Redesigning a nanobody against a putative integron gene cassette protein

The target is a putative integron gene cassette protein from bacteria: MPKIVVTPVFPILESVISRFYGQGALSPTRKHDDIWLEIEQSYELPDLRKILLELQALQSLDDNDLLNLWSKNSAYDFQAPIDARNFFKFFTRWIHSAVHVA

The starting nanobody, numbered sequentially along its chain: QVQLQESGGGLVQAGGSLRLSCAASGRTSSLIGMAWFRQTPGKEREFVAAIDWSDGITLYADSVKGRLTISRGNAKNTVSLQMNVLKPDDTAVYYCAAYLFEDGDLSIYWGQGTQVTVSS

Every structure here is a computed model, and every gain, loss or tie is a computational estimate rather than a measurement.

1. What happens when D55→E and F101→G are made together? In the starting design, our current lead, D55 in CDR2 forms a salt bridge with the target's R49, and F101 in CDR3 rests against the target's H96. Prediction: the variant is expected to bind far worse, with no reliable pose to inspect. Glutamate keeps the charge on a longer arm, while glycine removes an entire ring. The missing ring is the likelier problem, but this pair cannot separate the effects.

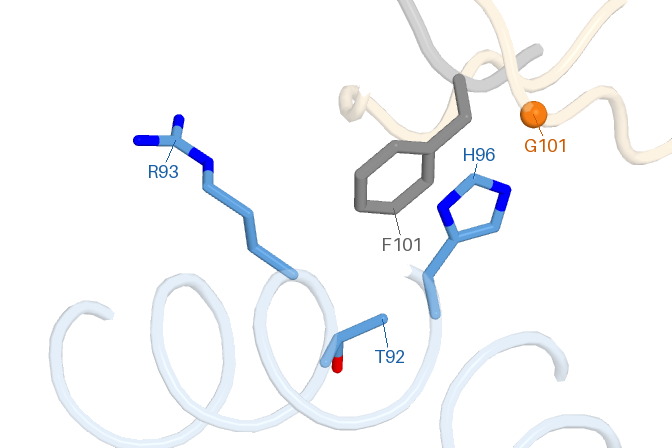
F101→G near the target's T92, R93 and H96, with the old side chain in gray, the new one in orange and target residues in blue. In every panel, a dashed line is a polar contact in that particular model; the discussion ignores those that don't recur across predictions.

2. How does L106→A fare? This CDR3 leucine lies against Q56 and Q59 on a target helix. Prediction: binding is modelled as much worse, and the nanobody cannot be placed with confidence. Glutamine is polar at its tip, but its carbon stem offers a surface for nonpolar packing. Alanine's single methyl group is probably too short to reach the two stems.

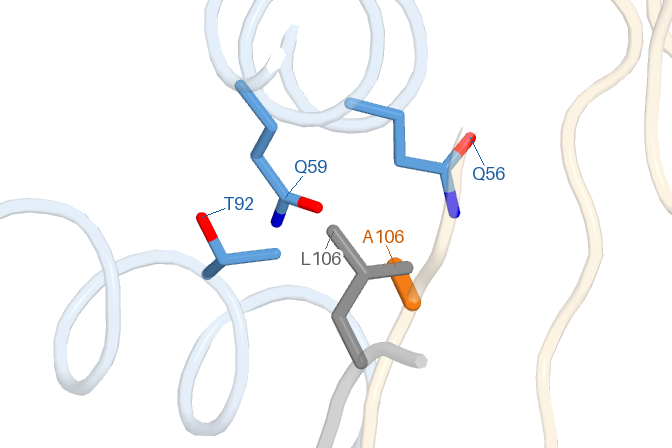
L106→A beside the target's Q56, Q59 and T92.

3. What does F101→G do by itself? The nanobody's phenylalanine touches the target's H96, and this time D55 is left alone. Prediction: this variant is also predicted to bind far worse and has no trustworthy pose. The glycine is therefore enough to cause a large drop without D55→E. It likely costs both the ring's packing and some stiffness in CDR3, since glycine allows the backbone many more shapes.

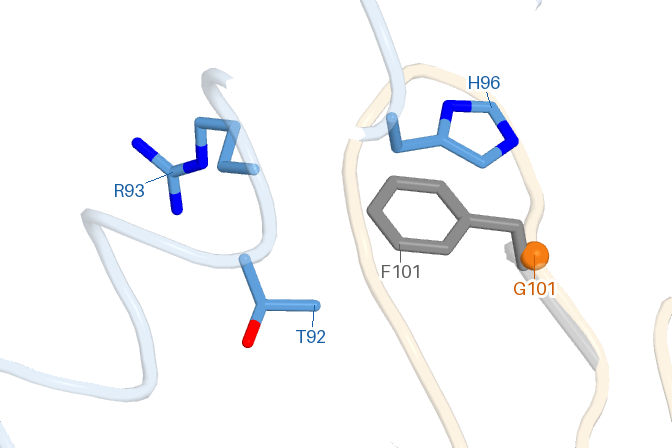
F101→G with the target's T92, R93 and H96.

4. What about L106→V? The mutation shortens the CDR3 side chain that meets the target's Q56 and Q59 by one carbon. Prediction: much worse binding is expected, and the docking is uncertain. Valine is still hydrophobic, but it branches next to the backbone and has less reach. Together with the alanine result, this suggests that the position depends on leucine's length and shape.

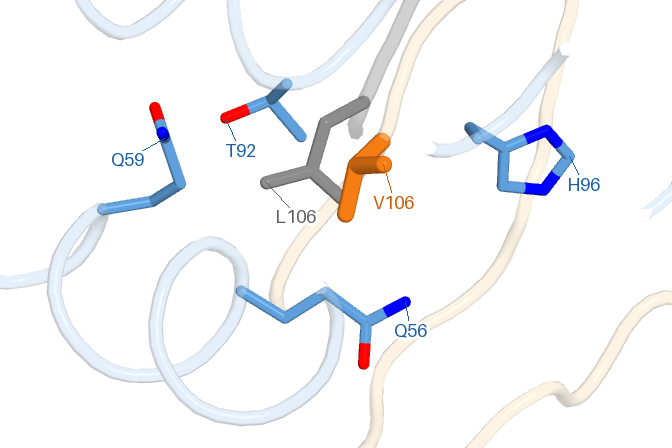
L106→V among the target's Q56, Q59, T92 and H96.

5. What is the effect of G104→R? This CDR3 glycine makes a hydrogen bond from its backbone to the target's R93. Prediction: the variant is predicted to bind far worse, and no convincing complex emerges. The mutation puts a long, positive side chain near a target arginine, so repulsion or crowding is plausible. The loop may also need a bend that glycine adopts more easily than other residues.

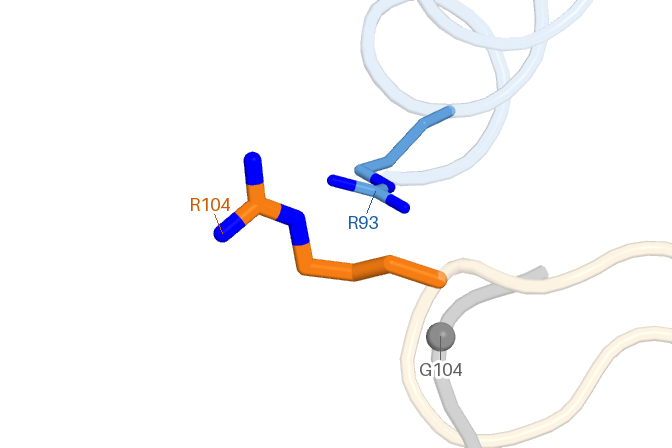
G104→R next to the target's R93.

6. How does the interface respond to I57→Y? The isoleucine, in CDR2, sits against the target's R49 and K50. Prediction: computed binding is much worse, with the nanobody's position left in doubt. Aromatic rings often pair well with arginine and lysine, but only when the geometry allows. Here a compact side chain may fit along their carbon stems where the longer, flat tyrosine cannot.

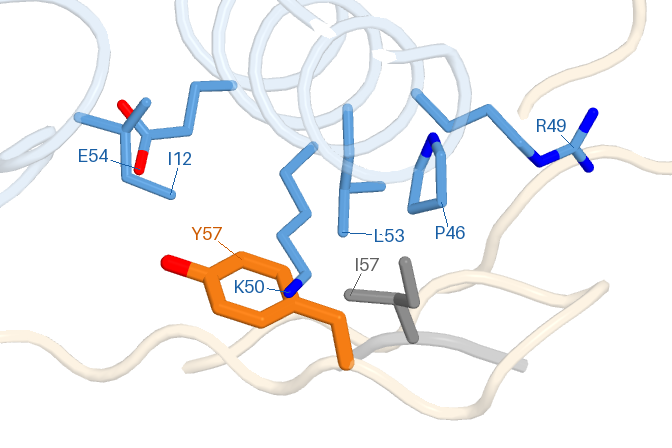
I57→Y near the target's P46, R49, K50, L53 and E54.

7. What comes of combining L59→K with L106→S? In the nanobody, L59 of CDR2 contacts the target's F10, L53 and E54, while L106 of CDR3 contacts its Q56 and Q59. Prediction: the pair is expected to bind far worse and gives no dependable pose. Lysine could in principle pair with E54, but it also brings a charge to a largely greasy patch. Serine shortens position 106, as alanine and valine did. Either mutation could be responsible.

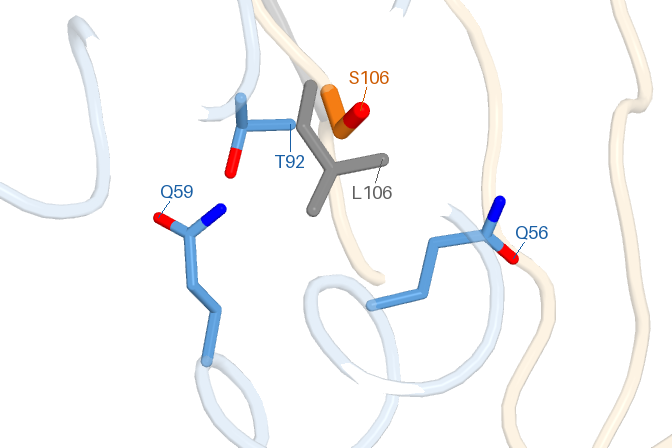
L106→S with the target's Q56, Q59 and T92.

8. What happens with Y99→L? The CDR3 tyrosine leans on the target's Q56 and forms a hydrogen bond with its S60. Prediction: the variant is predicted to bind much worse, and its placement is unreliable. Leucine gives up both the hydroxyl group and the aromatic ring. The loss of a broad, flat face against the target helix is a plausible cause, though this mutation alone cannot distinguish the two features.

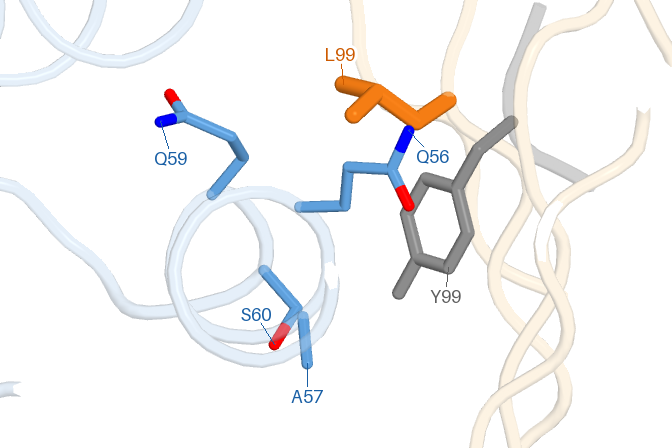
Y99→L beside the target's Q56, A57, Q59 and S60.

9. How does F101→Q compare with the current lead? Glutamine replaces the CDR3 ring that lies on the target's H96. Prediction: far worse binding is expected, again without a credible pose. Glutamine has a sizeable side chain and does not loosen the backbone as glycine does, so flexibility is unlikely to be the whole story at this position. The aromatic surface itself probably matters.

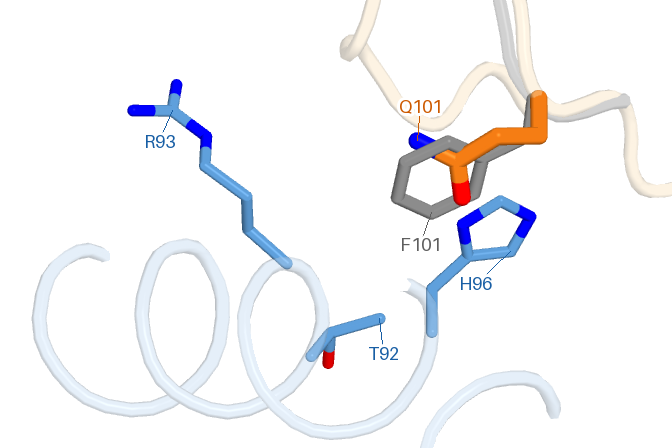
F101→Q near the target's T92, R93 and H96.

10. What do D105→E and I108→L do as a pair? Both are in CDR3, where D105 forms a salt bridge with the target's R93 and I108 touches the target's Q59. Prediction: the variant is modelled to bind far worse, with no well-defined docking. Both mutations preserve chemical character, one lengthening an acid and the other moving a branch point. The loop may be sensitive to exact geometry, but the contacts do not reveal the cause.

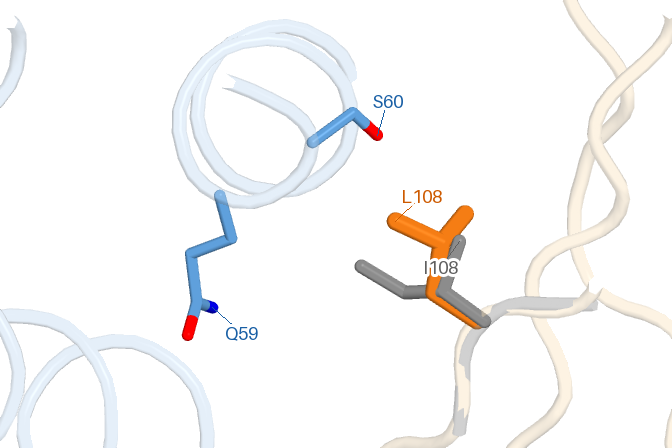
I108→L beside the target's Q59 and S60.

11. What if I51→L accompanies F101→Q? The nanobody's I51, in CDR2, only grazes the target's L53, while its F101 meets the target's H96. Prediction: binding is predicted to be much worse, and the pose remains unresolved. F101→Q caused a large drop alone, so we learn only that I51→L does not rescue it. The starting design is still the current lead.

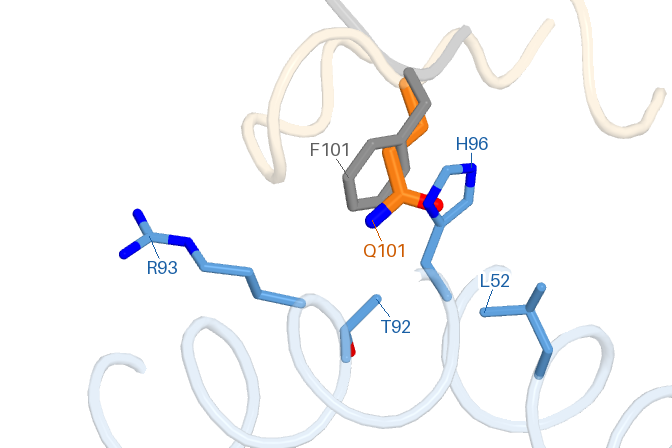
F101→Q with the target's L52, T92, R93 and H96.

12. What is the effect of F101→W? The phenylalanine's one target partner, H96, now faces a larger aromatic side chain. Prediction: the variant is predicted to bind better, and it becomes the current lead. W101 keeps the contact with H96 and extends to the target's T92 and R93, about a helical turn away. That wider footprint probably explains the gain, which comes even though the nanobody's G104 loses its backbone hydrogen bond to R93.

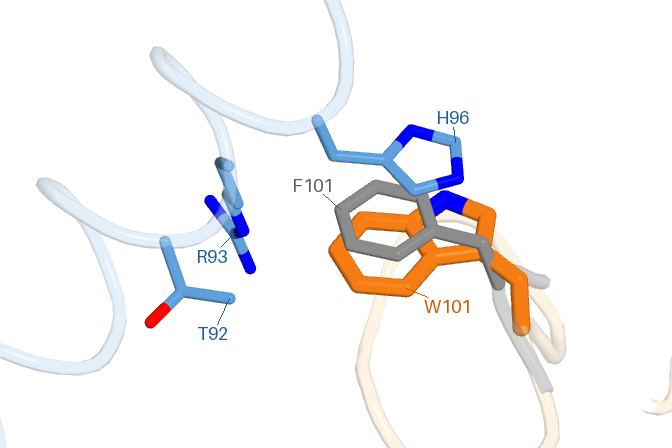
F101→W against the target's T92, R93 and H96.

13. How does L59→I fare? In the current lead, which carries W101, this CDR2 leucine touches the target's L53 and E54. Prediction: better binding is expected, and the mutation is carried forward. I59 retains both contacts and adds the target's K50, while the nanobody's nearby I57 picks up the target's P46. The framework residue E44 also no longer sits close to the target's similarly charged D62. Moving the side chain's branch may let CDR2 settle more snugly along the helix.

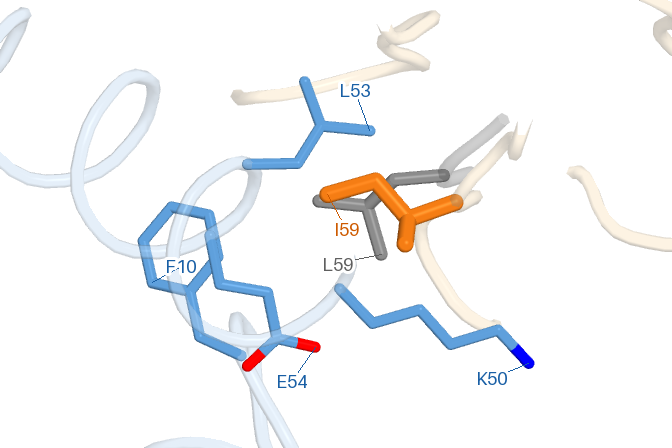
L59→I among the target's F10, K50, L53 and E54.

14. What does Y99→F change? It removes just the hydroxyl from the CDR3 tyrosine that touches the target's Q56 and hydrogen bonds to its S60. Prediction: modelled binding is about the same, so the current lead keeps its tyrosine. F99 still lies on Q56, but the hydrogen bond is gone, and the nanobody's E44 is back near the target's D62. Since phenylalanine is tolerated where leucine was not, the ring appears to matter more than the hydrogen bond.

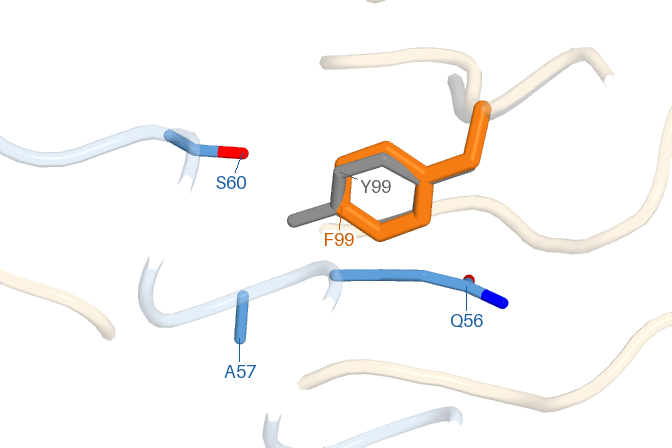
Y99→F beside the target's Q56, A57 and S60.

15. What about W101→L? In the current lead, this CDR3 tryptophan spans the target's T92, R93 and H96. Prediction: the variant is predicted to bind far worse, and W101 stays. Leucine reaches only H96. Phenylalanine also touched only H96, so the list of partners may not capture everything. Across glycine, glutamine, leucine, phenylalanine and tryptophan, the pattern suggests that this site rewards a broad aromatic face and that hydrophobicity alone is not enough.

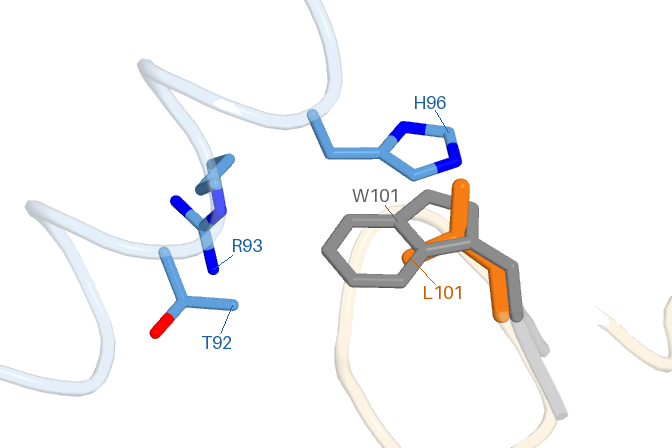
W101→L near the target's T92, R93 and H96.

16. What happens when A50→R is paired with T58→A? Both are in CDR2, where A50 sits against the target's L53 and T58 makes only glancing contact with its K50 and L53. Prediction: much worse binding is expected, with no reliable pose, so neither mutation is kept. Arginine probably crowds a space suited to a methyl group and places a charge against a leucine. A contribution from T58→A cannot be excluded.

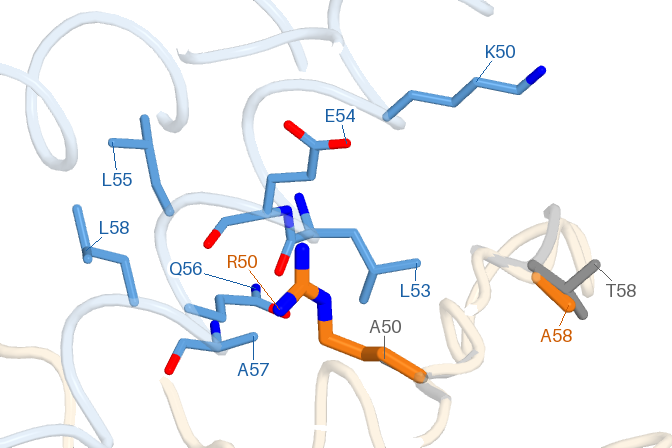
A50→R and T58→A along the target's K50, L53, E54, Q56 and A57.

17. How do D55→Q and Y99→W work together? D55 in CDR2 has a salt bridge with the target's R49, and Y99 in CDR3 touches the target's Q56 and hydrogen bonds to its S60. Prediction: the variant is predicted to bind better and becomes the current lead. W99 preserves both of tyrosine's interactions and adds the target's L53 and A57. Q55 still rests against R49, but without a salt bridge. Elsewhere, the nanobody's D52 loses its own salt bridge to R49, its I57 leaves the target's P46, and its E44 is close to the target's D62 again. The larger ring's packing may outweigh these costs, but neither mutation was tested alone, so the credit cannot be assigned.

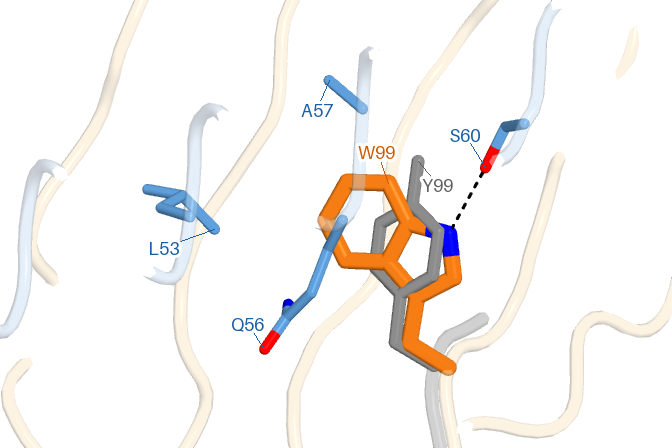
Y99→W against the target's L53, Q56, A57 and S60.

That variant is the best overall, carrying D55→Q, L59→I, Y99→W and F101→W. It is predicted to bind far better than the starting design, and its interface is modelled with confidence.

The final sequence is: QVQLQESGGGLVQAGGSLRLSCAASGRTSSLIGMAWFRQTPGKEREFVAAIDWSQGITIYADSVKGRLTISRGNAKNTVSLQMNVLKPDDTAVYYCAAWLWEDGDLSIYWGQGTQVTVSS

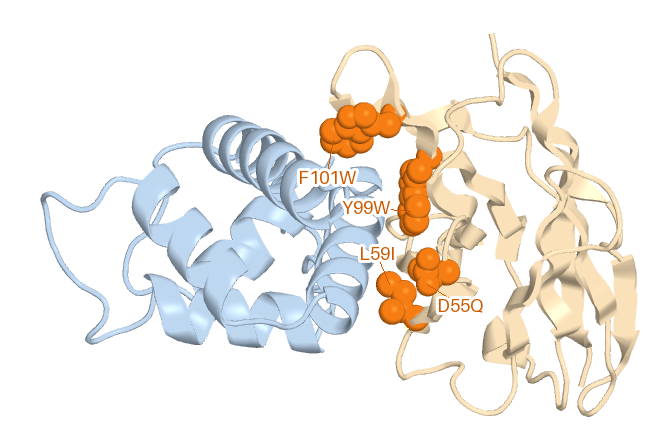
The final complex, with the target in pale blue, the nanobody in pale orange and the side chains that differ from the start as orange spheres.

So what does this target want from a binder? The predictions favor broad, well-fitted packing along two of its helices. On the helix bearing T92, R93 and H96, tryptophan is the best residue tried at nanobody position 101. On the helix bearing L53, Q56, A57 and S60, they favor an aromatic ring at nanobody position 99, with tryptophan in the best combination, and a full-length leucine at 106. In CDR2, they favor isoleucine at 57 and 59, and probably a small residue at 50. The nanobody's I32 and framework residues F37, F47 and W110 add further packing, though none was varied.

Individual polar contacts appear more negotiable. The best design keeps D105, which forms salt bridges with the target's K89 and R93, but does without salt bridges to R49. Its E44 remains near the target's acidic D62 and D65, a possible weakness that was not tested directly. The predictions argue against nonaromatic residues at nanobody positions 99 and 101, shorter side chains at 106, tyrosine at 57 and arginine in place of G104.